Editing an antibody Fv against an ATP-binding protein

The target was an ATP-binding protein from Actinomycetota, or possibly one domain of it (residues written without a prefix): MEIKLGIADVAREISLETEASAEELGAQLKSALADDGILEITDTKGRKVLVPARRVGFIELGSAHARPVGFGAV

The starting Fv (heavy chain H: and light chain L:, each numbered sequentially): VH: EVQLQESGAELMKPGASVKISCKATGYVSDKYIMEWIKQRPGHSLEWIGEIISWNGLIYYNEKVKGKVTFTADASSNTAYMQLSSLTSEDSAVYYCARIELGPTYWGQGTTLTVSS VL: DIELTQSPATLSVTPGDSVSLSCRASQSVYNFLHWYQQKSHESPRLLIKYANMLVSGIPSRFSGSGSGTDFTLSINSVETEDFGVYFCQQIVRTPLTFGGGTKLDIK

Predicted complex (target, then binder):
């Protein structure tokens, strides 16, 4: 699944491919916010994206081959 | 482009309360973090806390717990920080900083003087 | 609280010199470290975000490096407008603490 992250003070959205489900991502973000911690997402190439959960403005969900349909949810 | 305008300098007596405002003008986003920073003369910057627009969470530095209250008025794009039970240790310049999804903006600072 | 220790406290240089300012964290902050410049009677100005991302409009003579606990702000060929105080800030965990600052003075 392709996702896009909107992060405070980062001008470009971060795009990555993940095998995580929307439910898994939501649970990770919620847990990280509760702990004042870090959201860690591993892409399908093994690259890790780390970001303080407080700084995640949105996670936009999409397909690997489609453009996002214009909204995200956190 | 956003511009942040803080309220003017304040001269207060010990024990009083003060409310400092930070108004955002221009092409503002509804997704932001508003932070408040204290700087006593000749000292480093001290993070007071932040309010996050998209989830409503508020974080305070433990050192200011019970002294500081953050509020915001979305209709006027104005954030507020209230300080209560003022002491001479509260004399400082107070900055607001607005962190959007991309750019970061700083207010000009509000000088608070608490006469002992 | 995560403590940030900046060194040296003061650095005296001649315009044209290249300098490095150190920031050390009491525990890992990964790459979640910002650098600010503050000139006399001005608001802080963000120079570098996330250890090494140069902010738009900041001169390219500024750069940041490091991760974990050890971070460096580098200024290649210091100019007269660069004199002031430089602060690091960690943004990994609240309170989002600042270092004590490094004053960059003209020699």
């Amino acid at each position: 699944m392709e996702i896009k992250l909107g992060i405070a003070d980062v001008a470009r959205e971060i795009s990555l491919e993940t095998e995580a489900s929307a439910e898994e991502l939501g649970a990770q973000l919620k847990s990280a916010l509760a702990d004042d911690g870090i959201l860690e997402i591993t892409d399908t190439k093994g690259r890790k994206v780390l970001v303080p959960a407080r700084r995640v403005g949105f996670i936009e969900l999409g397909s690997a081959h489609a453009r996002p349909v214009g909204f995200g949810a956190v | 482009e956003v511009q942040l305008q803080e309220s003017g300098a304040e001269l207060m007596k010990p024990g009083a309360s003060v409310k400092i405002s930070c108004k955002a003008t221009g092409y503002v986003s509804d997704k932001y973090i508003m932070e408040w920073i204290k700087q006593r003369p000749g000292h480093s910057l001290e993070w007071i806390g932040e309010i996050i627009s998209w989830n409503g969470l508020i974080y305070y530095n433990e050192k200011v717990k019970g002294k500081v209250t953050f509020t915001a008025d979305a209709s006027s794009n104005t954030a507020y920080m209230q300080l209560s039970s003022l002491t001479s240790e509260d004399s400082a310049v107070y900055y607001c900083a607005r962190i959007e999804l991309g750019p970061t903006y700083w207010g000009q600072g509000t000088t608070l003087t608490v006469s002992s | 609280d995560i403590e940030l220790t900046q060194s040296p406290a003061t650095l005296s240089v001649t315009p044209g010199d290249s300098v490095s300012l150190s920031c050390r964290a009491s525990q890992s902050v990964y790459n979640f470290l910002h650098w600010y410049q503050q000139k006399s009677h001005e608001s802080p100005r963000l120079l570098i975000k996330y250890a090494n991302m140069l902010v738009s409009g900041i001169p390219s003579r500024f750069s940041g490096s490091g991760s974990g606990t050890d971070f460096t702000l580098s200024i290649n060929s210091v100019e007269t407008e660069d004199f002031g105080v430089y602060f690091c800030q960690q943004i990994v965990r609240t309170p989002l603490t600042f270092g004590g600052g490094t004053k960059l003075d003209i020699k």

All structures and binding outcomes described here were predicted by computer, and none was measured.

Design 1. The pair H:K31R/H:L101W was predicted to be advantageous relative to the starting Fv. In CDR-H1, lysine had made no steady contact, whereas arginine hydrogen-bonded to the backbone of target G57. In CDR-H3, tryptophan kept leucine's contacts with I7, A8 and F58 and also covered G6 and G57. Either edit could have outweighed the loss of light-chain contacts with A8, D9 and R55. This design became the reference, the running best on which further edits were made and judged.

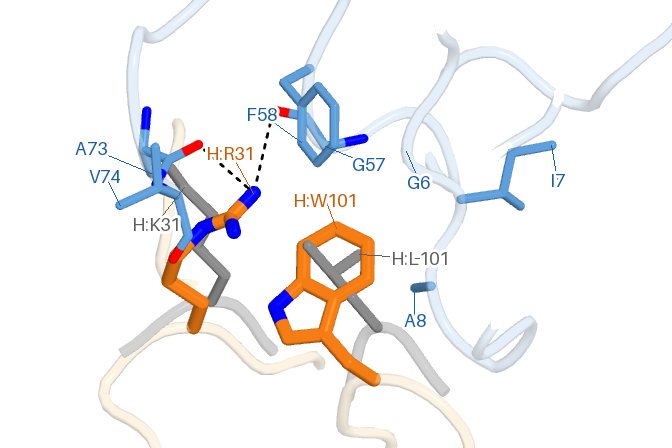
H:K31R/H:L101W is shown near G6, I7, A8, G57 and F58, with old side chains gray, new ones orange and target residues blue. In every panel, a dashed line is a polar contact in that particular model; the description keeps to bonds found in a majority of the models.

Design 2. H:M34S, in CDR-H1, was predicted to be tolerated, with no clear change. Neither methionine nor serine engaged the target steadily. A salt bridge appeared elsewhere, between H:E50 and R55, without evident benefit, and the reference was kept.

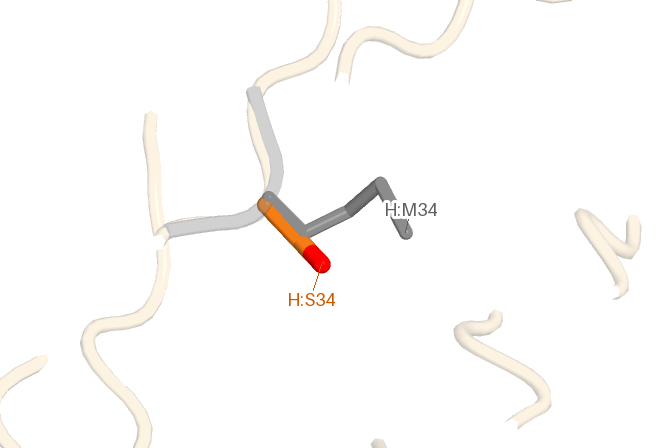
H:M34S is shown, with no target residue close enough to draw.

Design 3. The prediction for L:F32L, in CDR-L1, was neutral. Phenylalanine had spread across the hydrophobic patch of I38, L50, V51 and P52, while the smaller leucine reached only I38 and P52. A new contact between L:I91 and P52 may have compensated. The reference retained phenylalanine.

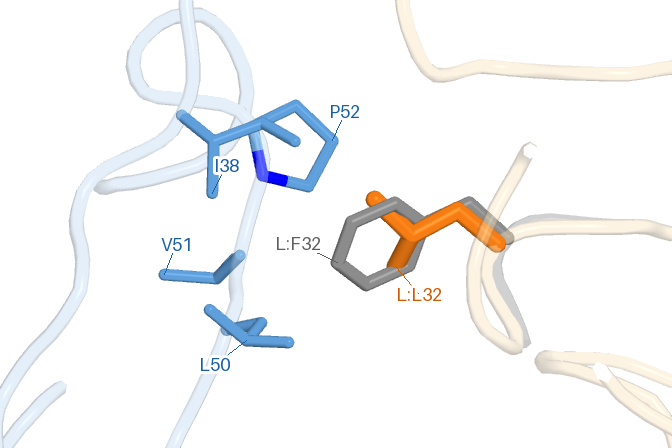
L:F32L is shown beside target I38, L50, V51 and P52.

Design 4. In CDR-L3, L:V92S was predicted to be advantageous and was carried forward. Serine preserved the backbone hydrogen bond to R54 but gave up valine's contact with I38. Elsewhere, H:E50 gained a salt bridge to R55 and L:R93 lost a hydrogen bond to the D36 backbone. These exchanges did not readily explain the improvement.

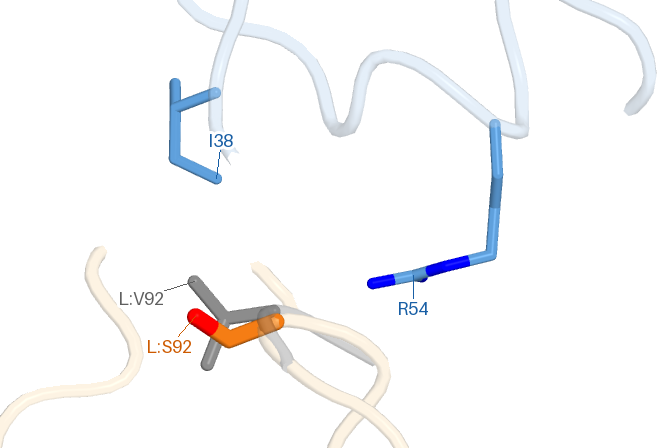
L:V92S is shown with target I38 and R54.

Design 5. H:W101L/H:T104H/L:I91L came out as advantageous in the predictions and became the reference. The restored H:L101 covered tryptophan's patch except for A8. Histidine in CDR-H3 lay against D9 and hydrogen-bonded to it, a suitable pairing for an acidic residue that threonine had not engaged. L:L91 kept the backbone bond to R54 and added packing against R55. H:E100 and L:H34 also formed hydrogen bonds to D9, while H:E35 and H:E50 lost their salt bridges to R55. A fuller grip on D9 was a plausible cause, although no edit was isolated.

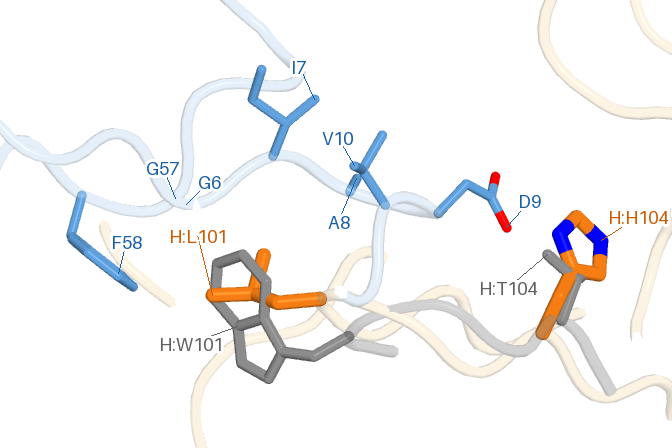
H:W101L/H:T104H is shown with target G6 through V10, G57 and F58.

Design 6. H:G102Y/L:T94A was predicted to be severely damaging and was dropped. Glycine in CDR-H3 had only skimmed the target around D9. Tyrosine rested against V10 and A11, and the backbone bond to D9 shifted from H:E100 to H:L101, suggesting that the ring displaced the loop. In CDR-L3, alanine kept the backbone bond to D36 but lost threonine's side-chain hydrogen bond to it, along with packing against D36 and R54. Either edit could have been responsible.

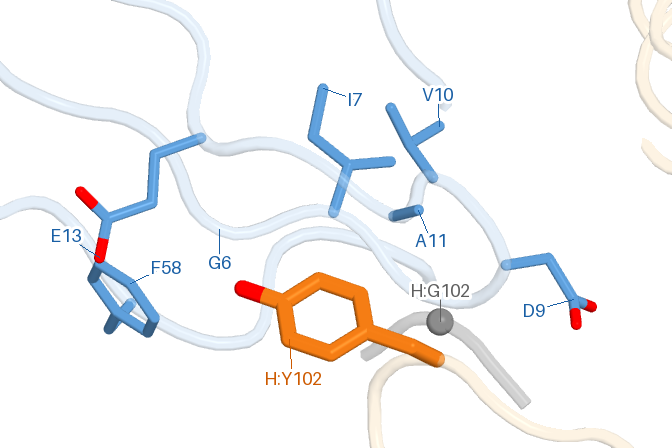
H:G102Y is shown among target residues including I7, D9, V10 and A11.

Design 7. The combination H:I52N/H:E100T/H:H104V was computed to be highly damaging, so the reference stood. Asparagine in CDR-H2 scarcely reached R54, against which isoleucine had packed. H:T100 preserved the backbone bond to D9, but valine could not replace histidine's hydrogen bond to that residue. H:R31 and H:W54 also lost their bonds to the target backbone. With losses in all three heavy-chain loops, the harm could not be assigned to one edit.

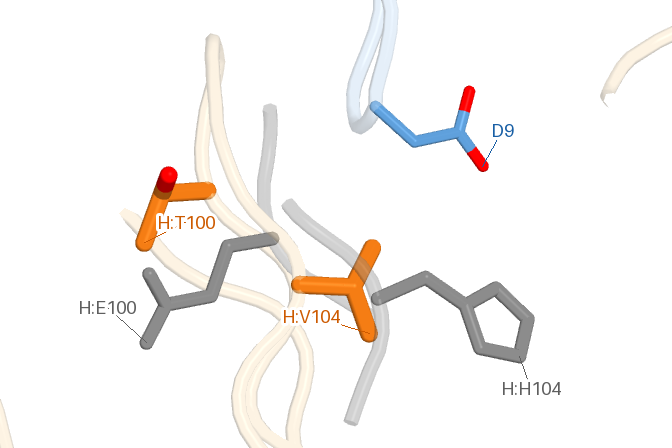
H:E100T/H:H104V is shown with target D9.

Design 8. H:M34S, tried on the current reference, was predicted to be tolerated but brought no gain and was not kept. The position again had no steady target contact, and the neighboring H:I33 lost its packing against R55 at no apparent cost.

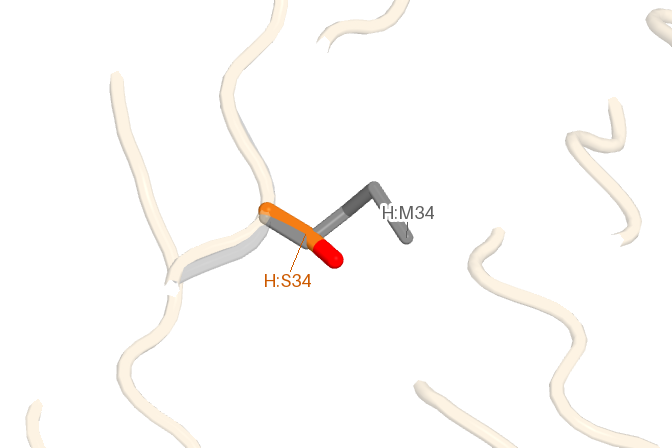
H:M34S is shown without target residues, none being near enough.

Design 9. For H:R31K/L:L91E, the predicted effect was severely damaging. In the reference, H:R31 had bonded to the G57 backbone, and L:L91 had bonded to R54 and leaned against R55. The edited Fv could not be placed reliably on the target, so there were no new contacts to interpret. Neither edit was retained.

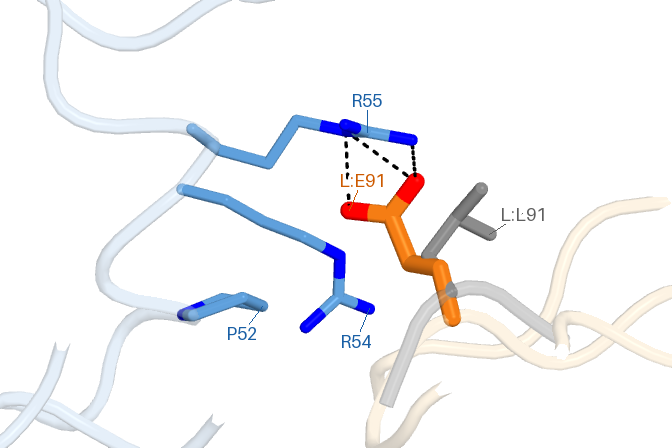
L:L91E is shown with target P52, R54 and R55.

Design 10. L:S92N was predicted to be tolerated, leaving the reference unchanged. Asparagine made the same hydrogen bond to R54 as serine, which was reasonable for a bond formed by the binder's main chain. Added packing between L:Y30 and I38 made no clear difference.

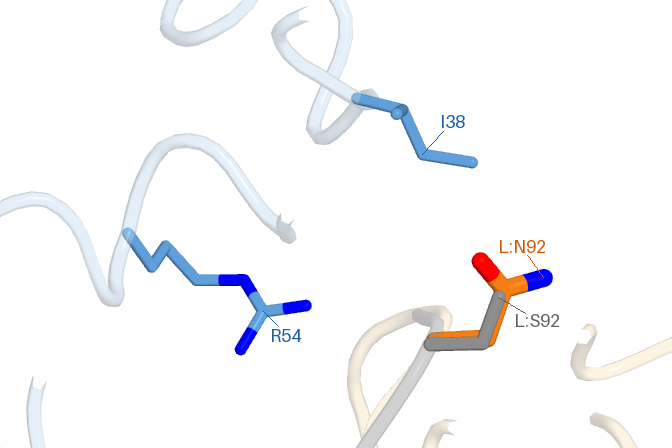
L:S92N is shown beside target I38 and R54.

Design 11. L:S92A left predicted binding about level and was not adopted. Alanine only grazed D36 and I38, and the backbone bond to R54 was no longer seen. Since serine, asparagine and alanine fared alike, the gain in design 4 may have come from removing the branched valine more than from adding a hydroxyl.

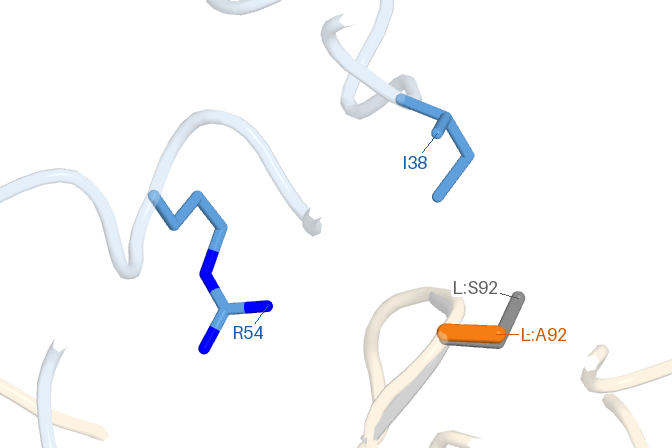
L:S92A is shown near target I38 and R54.

Design 12. On its own, L:L91E was predicted to be severely damaging and was discarded. Glutamate kept both of leucine's contacts and even added a salt bridge to R55, as did H:E35 and H:E50. However, L:H34 and L:Y50 lost contacts with D9, and H:L101 lost G6. Enclosing a carboxylate near other acids probably cost more than the salt bridge repaid, because a charged group must shed water to enter an interface. This edit alone could have accounted for design 9.

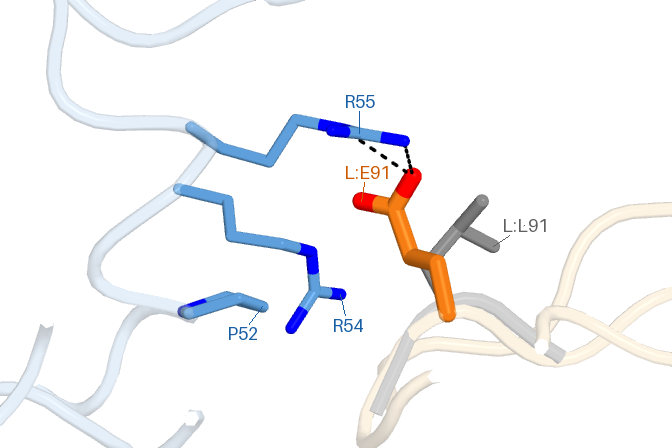
L:L91E is shown alongside target P52, R54 and R55.

Design 13. Removing a hydroxyl in CDR-L2 through L:Y50F was predicted to be tolerated. The ring still lay against D9 and V10, but tyrosine's hydrogen bonds to R55 and the A8 backbone disappeared. Those bonds either contributed little or were offset by new contacts from H:E35 to R55 and from H:L101 to A8. The reference stayed as it was.

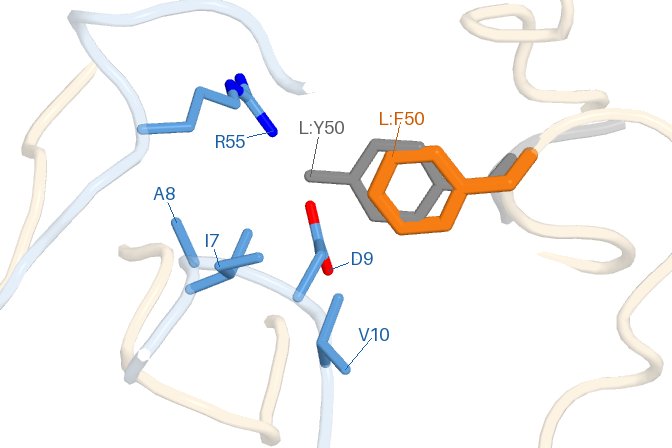
L:Y50F is shown with target I7 through V10 and R55.

Design 14. L:V29I/L:Y50D was predicted to be advantageous, and both edits entered the reference. Position L:29, in CDR-L1, had no steady target contact before or after. Aspartate traded tyrosine's hydrogen bonds and packing for a salt bridge to R55. Meanwhile H:G102 gained a backbone bond to V10, H:L101 reached A8 and L:Y30 reached I38, although H:I33 and L:L91 stopped packing against R55. The new charge pair was a likely contributor, but an indirect effect of L:V29I could not be excluded.

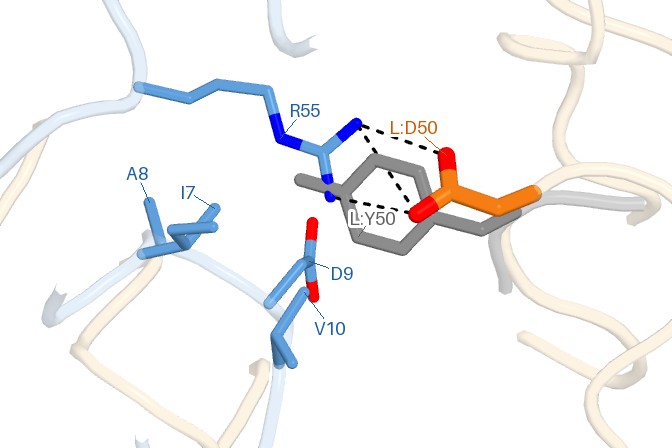
L:Y50D is shown with target I7 through V10 and R55.

Design 15. Predictions marked H:Y59L/H:G102R as highly damaging, and it was set aside. Leucine in CDR-H2 largely lost tyrosine's contact with R54. Arginine merely brushed D9 and A11 and lacked glycine's backbone bond to V10. D9 also lost its backbone bond with H:E100 and its salt bridge with framework residue L:K49. Weaker packing at R54 and a disturbed CDR-H3 were both possible causes.

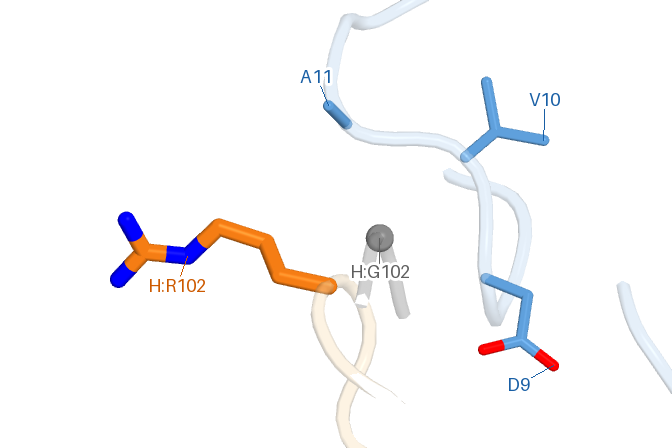
H:G102R is shown near target D9, V10 and A11.

Design 16. L:F32I/L:T94E was predicted to be severely damaging and went no further. Of the hydrophobic patch that phenylalanine had covered, isoleucine retained only P52. Glutamate gained a salt bridge to R54, but replaced threonine's side-chain hydrogen bond to D36 with a negative charge beside that acid. Since leucine had been tolerated at L:32, repulsion was a reasonable suspect, though isoleucine's different shape could also have mattered.

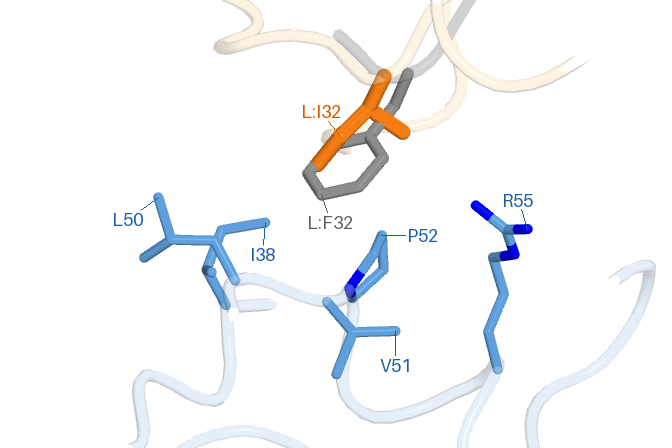
L:F32I is shown with target I38, L50, V51, P52 and R55.

Design 17. The adjacent edits H:L101H/H:G102R were predicted to be highly damaging and were not kept. Histidine made a backbone bond to D9 but abandoned leucine's packing against G6, I7, A8, G57 and F58. Arginine rested against A11 and lost the bond to V10, while H:E100 again lost its bond to D9. Every design replacing H:G102 had fared much worse, suggesting that the loop needed glycine's small size or flexibility, but each had carried a second edit.

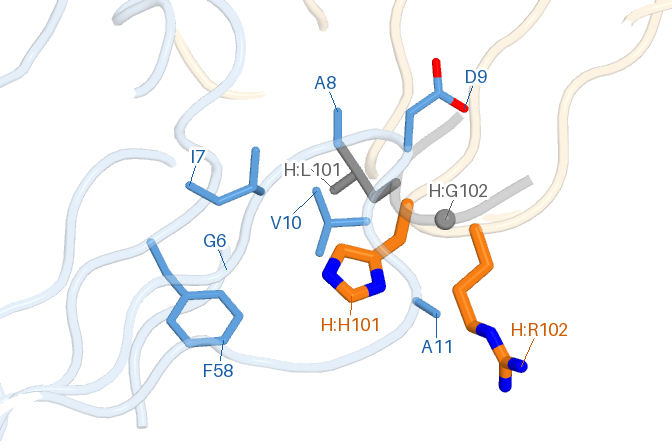
H:L101H/H:G102R is shown with target G6 through A11 and F58.

The best overall was design 14: VH: EVQLQESGAELMKPGASVKISCKATGYVSDRYIMEWIKQRPGHSLEWIGEIISWNGLIYYNEKVKGKVTFTADASSNTAYMQLSSLTSEDSAVYYCARIELGPHYWGQGTTLTVSS VL: DIELTQSPATLSVTPGDSVSLSCRASQSIYNFLHWYQQKSHESPRLLIKDANMLVSGIPSRFSGSGSGTDFTLSINSVETEDFGVYFCQQLSRTPLTFGGGTKLDIK

It carried H:K31R/H:T104H/L:V29I/L:Y50D/L:I91L/L:V92S and was predicted to bind far better than the starting Fv, with a confidently modelled interface.

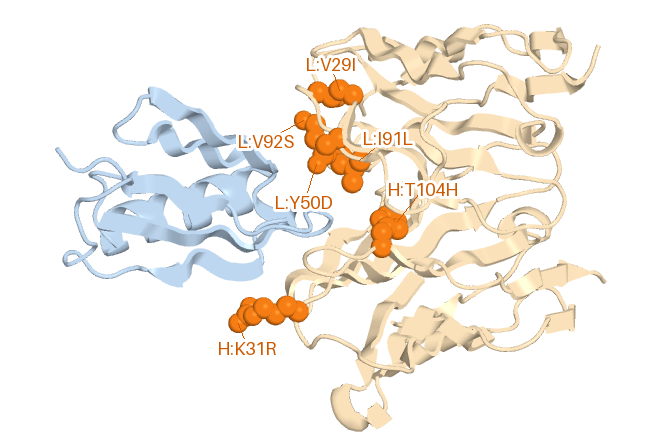
The final complex is shown with the target pale blue, the binder pale orange and side chains that differ from the start as orange spheres.

The predictions favored a binder that surrounded the target's D9 loop with polar partners: hydrogen bonds from H:H104 and L:H34, a positive charge from L:K49, and backbone bonds from H:E100 and H:G102. Beside that loop, they favored a hydrophobic leucine or tryptophan at H:101 over I7 and F58, with H:W54 and H:R31 bonding to the backbone of V56 and G57. The rings of L:Y30 and L:F32 covered the patch around I38 and L50, although leucine also served at L:32.

Around R54, the preferred designs combined the charge of H:E50 with packing from H:I52, H:Y59 and L:T94, whose uncharged hydroxyl also suited D36. They had an acid at L:50 facing R55, an aliphatic residue at L:91, and serine at L:92, where asparagine or alanine did as well. The clearest thing to avoid was glutamate at L:91, despite its salt bridge. Less certainly, because the edits came in combinations, the predictions disfavored bulk at H:102, an acid beside D36, loss of the H:104 histidine and reduced packing around R54.